Side chains at the interface of a minibinder and flagellar protein FliT

A tryptophan on a helix of the target offered the broadest side chain at this binding site, with tyrosines, aspartates and a histidine nearby. The target was the flagellar protein FliT from Gammaproteobacteria, and its partner was a 71-residue minibinder. Every structure here was predicted, and every binding outcome was computed from those structures rather than measured.

Target sequence: MSVHSISNAIRTLEDLLNGLDQAYWEANSLDRKDFFYDLISALHAELSELNKLSVQDHHLAYESVTEEFRAVRPKLSRLRKLVDDFALRSTTAARLENLINQTLVLMGRNSTAP

Starting binder sequence: SLQKVLIKALRIIHMRPGVTLEQVLRESRADIIRAGLDTEFVEEVIRRLYELVKAGKPDEAYQVYQEALRQ

Here is the predicted structure of the unmutated complex.
């Protein structure tokens, strides 16, 4: 397992944000749109803090900065499990599953995951 | 960022069915300024999104949204 730099975390979170944005637009209910909005909002908060760091520090190991982002870990895990149930296009669903996996690795191991 | 401002405005439009364009713009203006964005440009994008969402044309709204982000 490679140590994930802040630079890699920014790139991964930006990619996830792009995929969640697409999912938001594809969602066909207000409850699902609101679910995606909560994730998008949390990613923006985390990226905002990471982008405040000096570019010279982007090689350092990433650790989550905001409580808002850490708090959405259960929602990310649930989305990964439910991605096929959201009636998303298959390419959207596959991309999100992959990006969520990468993001959960960045956030550390889920101690309750089977 | 422009995406953050637009998605927040869209949430207001989607979740408040009685909201007026003037209310959406009023609530967005501080965010636009805080992000350092061109107010005239962003408010025009929000106007187009509002009208298309209210007209039941989400695919066209998505195209406007994506085009704005490419700027």
């Amino acid at each position: 397992m490679s140590v994930h730099s802040i630079s890699n975390a920014i790139r991964t979170l930006e990619d996830l944000l792009n995929g969640l944005d697409q999912a938001y637009w594809e969602a066909n209910s207000l409850d699902r749109k609101d679910f995606f909005y909560d994730l998008i909002s949390a990613l923006h908060a985390e990226l905002s803090e990471l982008n405040k760091l000096s570019v010279q520090d982007h090689h350092l190991a990433y650790e989550s900065v905001t409580e808002e982002f850490r708090a959405v870990r259960p929602k990310l895990s649930r989305l990964r499990k439910l991605v096929d149930d959201f009636a998303l296009r298959s390419t959207t669903a596959a991309r999100l599953e992959n990006l969520i996996n990468q993001t959960l690795v960045l956030m550390g191991r889920n101690s309750t995951a089977p | 960022s422009l995406q953050k401002v637009l998605i927040k405005a869209l949430r207001i439009i989607h979740m408040r069915p009685g909201v007026t364009l003037e209310q959406v713009l009023r609530e967005s203006r501080a965010d636009i300024i805080r992000a350092g964005l061109d107010t005239e440009f962003v408010e025009e994008v929000i106007r187009r999104l509002y009208e298309l969402v209210k007209a039941g044309k989400p695919d066209e709204a998505y195209q406007v949204y994506q085009e704005a982000l490419r700027q």

The starting binder used its first and fourth helices. On helix 1, Q3 hydrogen-bonded to target D21 and H44, K4 lay against H44, I7 met Y24 and Y37, and L10 met W25. Further along, R11 formed a salt bridge with target D34, H14 hydrogen-bonded to Y24, and M15 rested on L30 and D34. On helix 4, A61, Y62 and Y65 gathered around target W25. This design was the first running best, and each variant was built from the running best and compared with it.

The first variant combined I to V at position 7 with R to E at position 11. Its predicted affinity was severely compromised. No reliable bound arrangement emerged, so only the old contacts could guide an explanation. Glutamate put a negative charge where binder R11 had paired with target D34, plausibly turning attraction into repulsion, although this variant did not separate the two mutations.

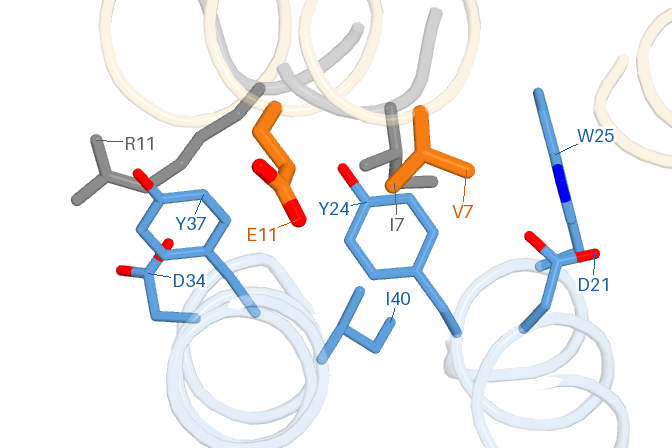
I to V at position 7 and R to E at position 11, with old side chains gray, new ones orange, and target residues including Y24, D34 and Y37 blue. Dashes in these pictures mark polar contacts in a single prediction; the text goes by what most predictions agree on, which may be fewer bonds.

Changing K to N at position 4 and Y to R at position 65 decreased the binder's predicted affinity. The complex could not be modelled with confidence. Asparagine offered less reach toward target H44 than lysine, while arginine lacked the ring that had lain against target D21 and W25. Either loss could have mattered.

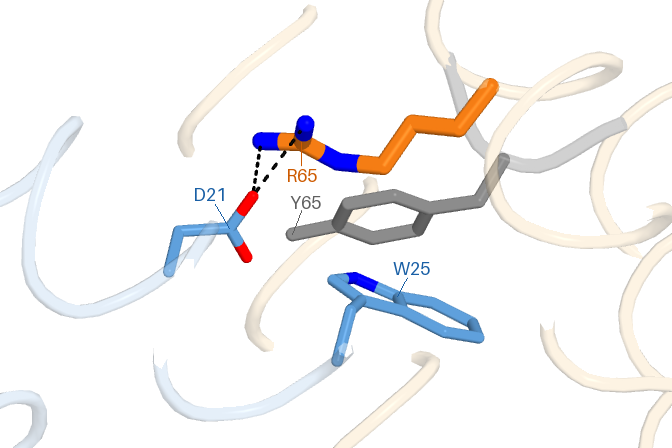
Y to R at position 65, beside target D21 and W25.

When I to V at position 7 was applied alone, binding was expected to persist about unchanged. Valine, one carbon smaller, kept the contact with target Y37 but lost Y24, and binder Q3 gained packing against target H44. This tolerance pointed to the glutamate as the likely problem in the first variant.

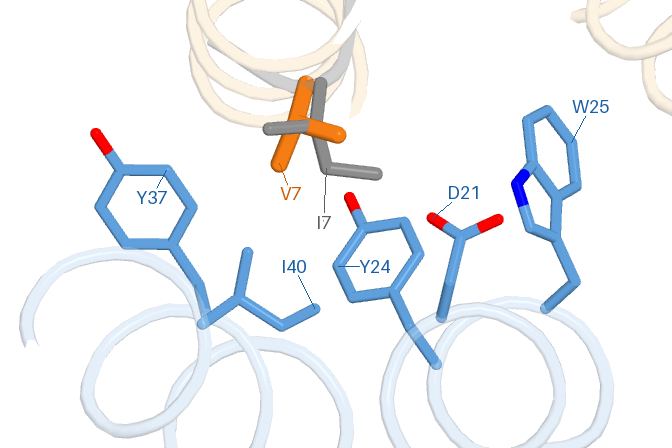
I to V at position 7, near target Y24, Y37 and I40.

The next variant paired Q to L at position 3 with Y to L at position 62. Predicted affinity fell, and the binder's placement became uncertain. Leucine could not reproduce the glutamine's hydrogen bonds to target D21 and H44, and at position 62 it removed an aromatic neighbour of target W25. Both were possible costs.

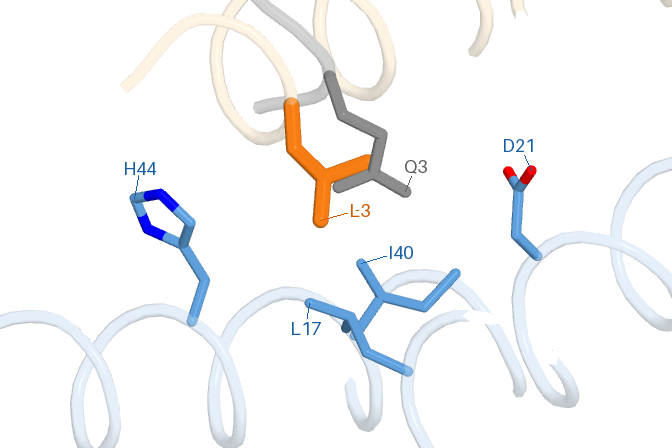
Q to L at position 3, among target L17, D21, I40 and H44.

Together, I to L at position 7 and Y to R at position 62 did not appreciably alter the computed affinity. Leucine retained target Y24 and Y37 and also reached I40, while arginine still lay against W25. Elsewhere, binder K8 gained packing with target Y37, and binder M15 lost it with D34. Position 62 evidently did not require an aromatic ring, perhaps because arginine also has a flat group that can rest on tryptophan. Neither mutation was kept from this variant.

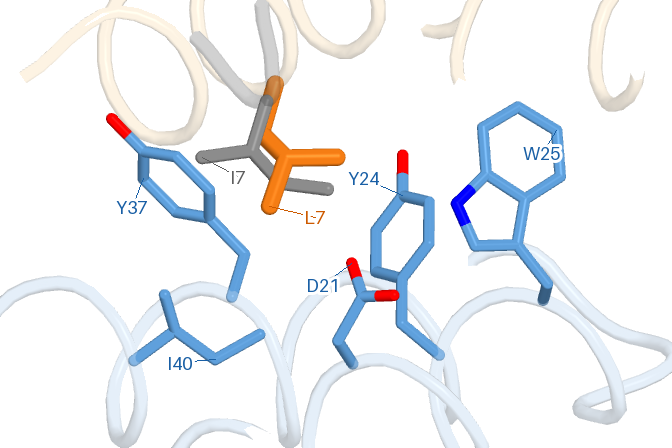
I to L at position 7, with target Y24, Y37 and I40.

With H to Q at position 14, binding was expected to weaken. The histidine had hydrogen-bonded to target Y24 and nestled against Y24 and K33, whereas the glutamine variant gave no dependable pose. Since glutamine can also form hydrogen bonds, the result suggested that the shape of the ring mattered as well as its polarity.

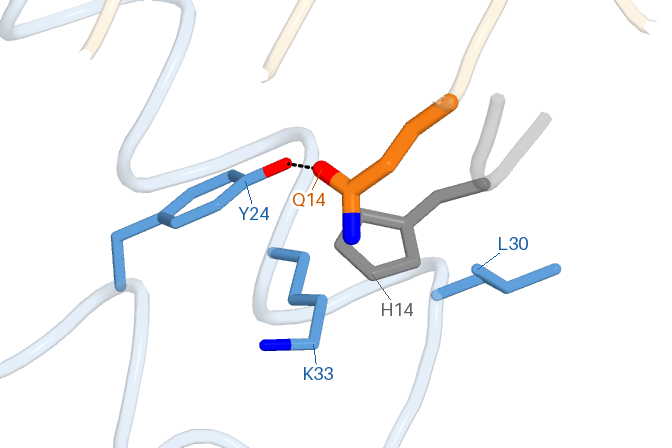
H to Q at position 14, beside target Y24, L30 and K33.

For K to W at position 8 with Y to L at position 62, predicted affinity was compromised. Binder K8 had only grazed target Y37, and where the larger tryptophan would sit remained unresolved. Leucine at position 62 had now appeared in two weaker variants, which cast suspicion on it as a partner for target W25, though neither tested it alone.

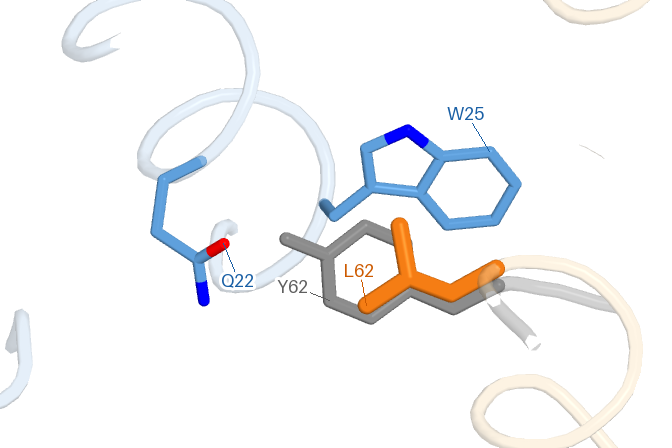
Y to L at position 62, near target Q22 and W25.

The combination of R to M at position 11 and A to K at position 61 sharply decreased the modelled affinity. It yielded no trustworthy complex. Methionine could not keep the salt bridge to target D34, and lysine placed a long, charged chain where a methyl group had met target W25. Lost polar pairing and crowding may both have contributed.

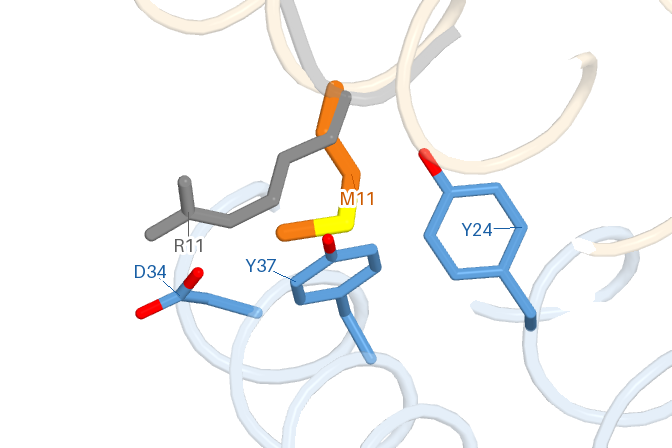
R to M at position 11, laid onto the earlier design's pose, with target Y24, D34 and Y37.

When P to M at position 58 was applied, predicted binding stayed about the same. The proline, on helix 4, had only brushed target W25, and methionine made fuller contact with it. An added contact therefore did not guarantee a better design, and the mutation was not retained.

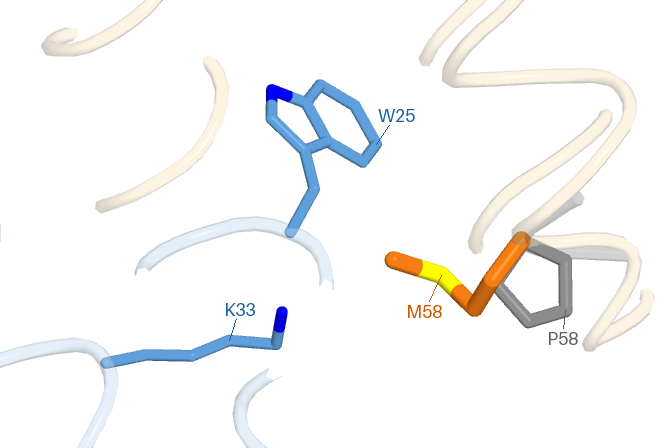
P to M at position 58, near target W25 and K33.

Another variant joined R to V at position 11 with Y to I at position 62. Its computed affinity was far lower, with no settled binding mode. Valine had neither the charge to pair with target D34 nor arginine's length to lie along Y37. Both new residues also branch close to the backbone, which helices tend to disfavor, so several explanations remained open.

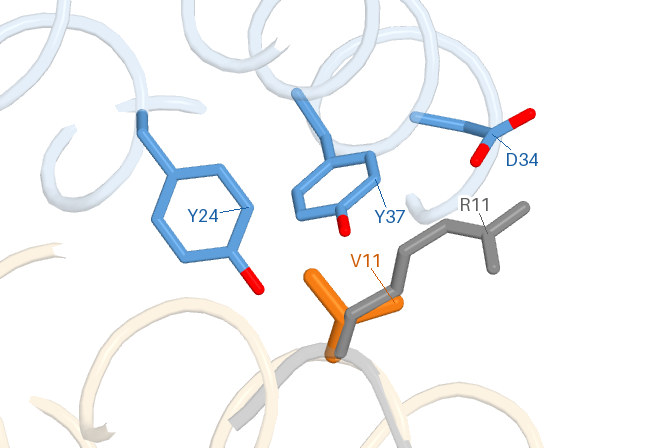
R to V at position 11, superimposed on the earlier design's pose, with target Y24, D34 and Y37.

Changing S to D at position 1 and R to I at position 11 decreased predicted affinity. The new contacts could not be assigned reliably. Binder S1 had sat in a loop, scarcely reaching target H44, so the loss of a polar partner for target D34 seemed the likelier cause. An effect of the added negative charge could not be excluded.

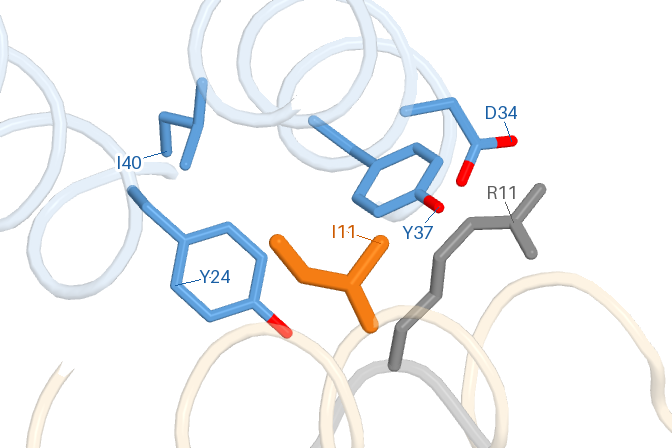
R to I at position 11, among target Y24, D34, Y37 and I40.

With A to M at position 61, the hold on the target was expected to weaken. Alanine had sat directly against target W25, and the methionine variant could not be placed with confidence. The simplest inference was that this spot had little spare room, which also fitted the earlier variant carrying lysine there.

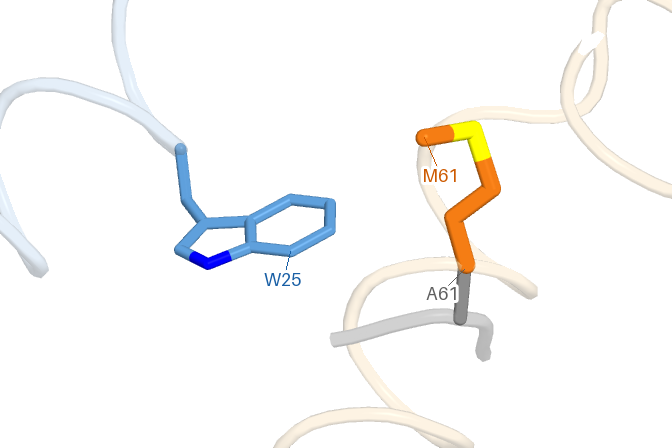
A to M at position 61, beside target W25.

For Y to M at position 65, modelled affinity was reduced. The tyrosine had both hydrogen-bonded to target D21 and packed against D21 and W25. No clear pose was available for methionine, but a flexible chain with neither ring nor hydroxyl was probably a poor substitute in that double role.

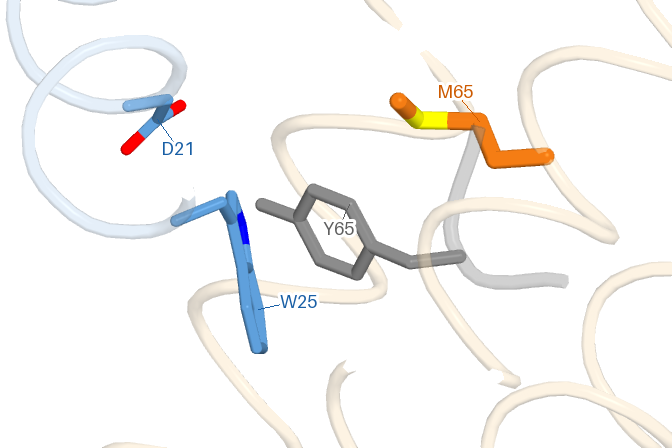
Y to M at position 65, with target D21 and W25.

On its own, Q to I at position 3 lowered the binder's predicted affinity. The bound geometry was again doubtful. Like leucine before it, isoleucine had no side-chain group to hydrogen-bond with target D21 or H44, suggesting that this end of helix 1 needed a polar contact. The starting design was still the running best.

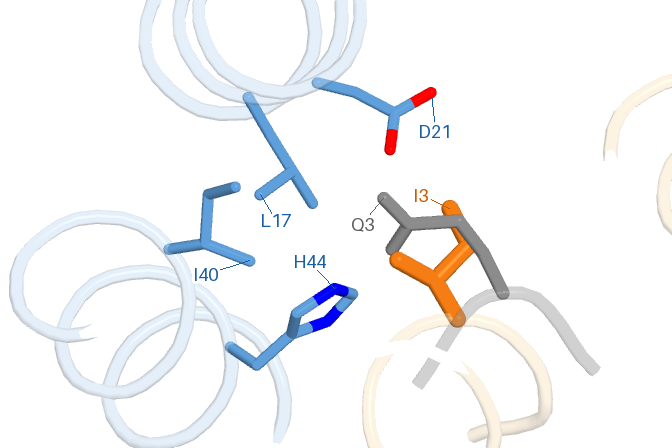
Q to I at position 3, among target L17, D21, I40 and H44.

When I to A at position 7 was applied, binding was predicted to strengthen greatly. Isoleucine had pressed against target Y24 and Y37, whereas alanine only skimmed Y37 and I40, and binder Q3 gained packing against target H44. These contacts did not explain the gain, especially as valine had produced the same Q3 contact without benefit. The alanine variant became the running best.

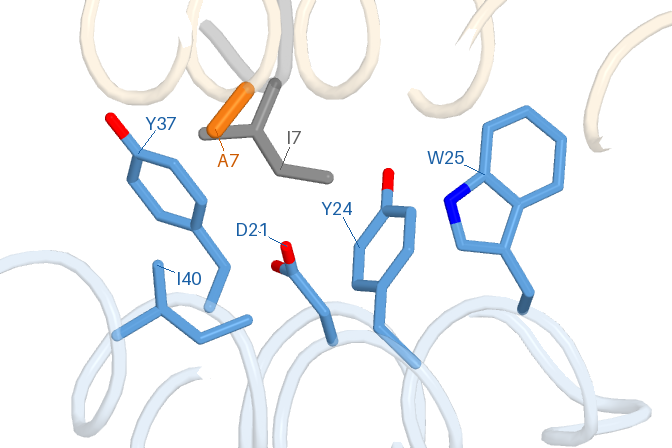
I to A at position 7, near target Y24, Y37 and I40.

On that background came R to H at position 11 and Y to R at position 62. Predicted affinity improved. Binder R11 had paired with target D34 and lain along Y37. Histidine hydrogen-bonded to both Y24 and D34 and fitted against Y24, K33, D34 and Y37. Binder R62 maintained the contact with target W25, while binder M15 lost one with K33. A compact polar ring plausibly suited this mixture of aromatic and charged neighbours, although histidine was not tested alone. Both mutations were carried forward.

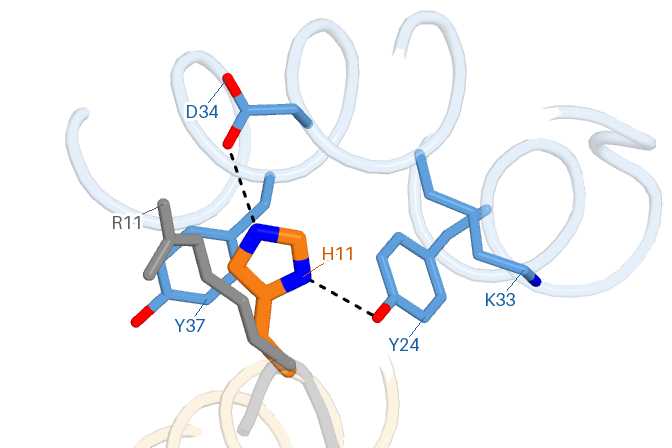
R to H at position 11, among target Y24, K33, D34 and Y37.

Changing K to A at position 4 and Y to F at position 65 greatly decreased the computed affinity. Alanine still touched target H44, and phenylalanine still lay against D21 and W25, but the hydrogen bond from position 65 to D21 was gone. An important role for the tyrosine hydroxyl would fit the arginine and methionine variants too, though shortening K4 may have shared the blame. The running best stayed as it was.

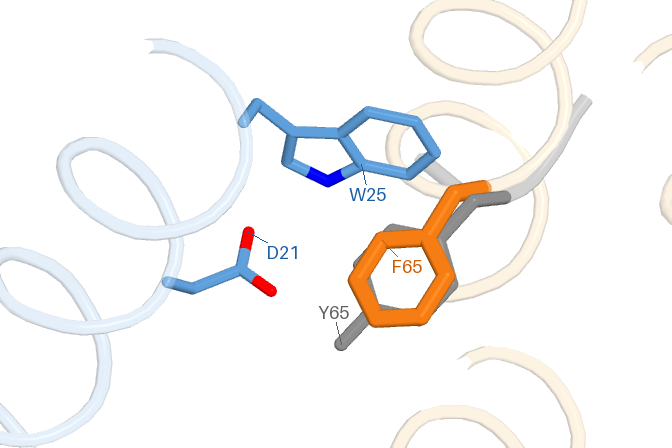
Y to F at position 65, beside target D21 and W25.

When A to I at position 7 was applied with L to V at position 10, binding was expected to strengthen. Alanine's faint contacts with target Y37, I40 and H44 gave way to isoleucine packing against Y24 and Y37. Valine kept leucine's contact with target W25 and added Y24, and binder K8 settled against Y37. Positions 7 and 10 lay about one helical turn apart, so shrinking one may have made room for bulk at the other. That remained an inference, since the mutations came together and positions 11 and 62 had also changed since isoleucine was last present. Both mutations were kept.

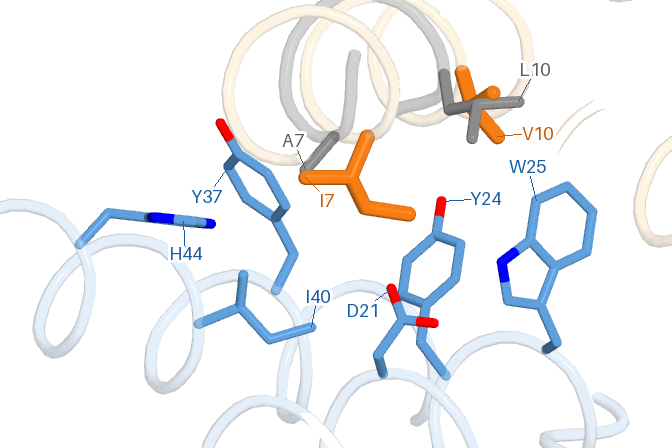
A to I at position 7 and L to V at position 10, with target residues including Y24, W25 and Y37.

This variant was the best overall, with predicted binding far better than that of the start. It differed by L to V at position 10, R to H at position 11 and Y to R at position 62, position 7 having returned to isoleucine, and its interface was modelled with confidence.

Final binder sequence: SLQKVLIKAVHIIHMRPGVTLEQVLRESRADIIRAGLDTEFVEEVIRRLYELVKAGKPDEARQVYQEALRQ

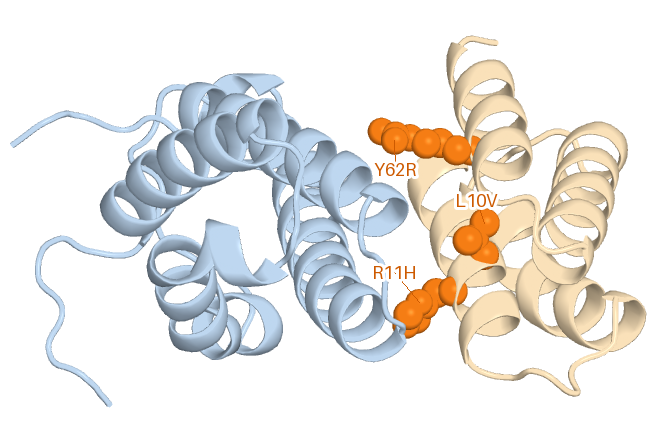
The whole final complex, with the target pale blue, the binder pale orange and the side chains that differ from the start as orange spheres.

On binder helix 1, the predictions favored polar side chains at positions 3, 11 and 14: glutamine to hydrogen-bond with target D21, histidine to bridge Y24 and D34, and another histidine against Y24 and K33. Between them, positions 7 and 10 supplied nonpolar packing against the target's aromatic residues, and their sizes appeared best chosen together, as alanine with leucine or, in the best design, isoleucine with valine. Binder K4, K8 and M15 completed this face against target H44, Y37, and L30 and D34, respectively.

On helix 4, the predictions favored surrounding target W25 with a small residue at position 61, arginine or tyrosine at 62, and a tyrosine at 65 that also hydrogen-bonded to target D21. They argued against aliphatic residues at 3, glutamine at 14, bulk at 61 and replacing the tyrosine at 65. On the evidence of paired mutations only, they also disfavored acidic or nonpolar residues at 11, shorter side chains at 4, and leucine or isoleucine at 62.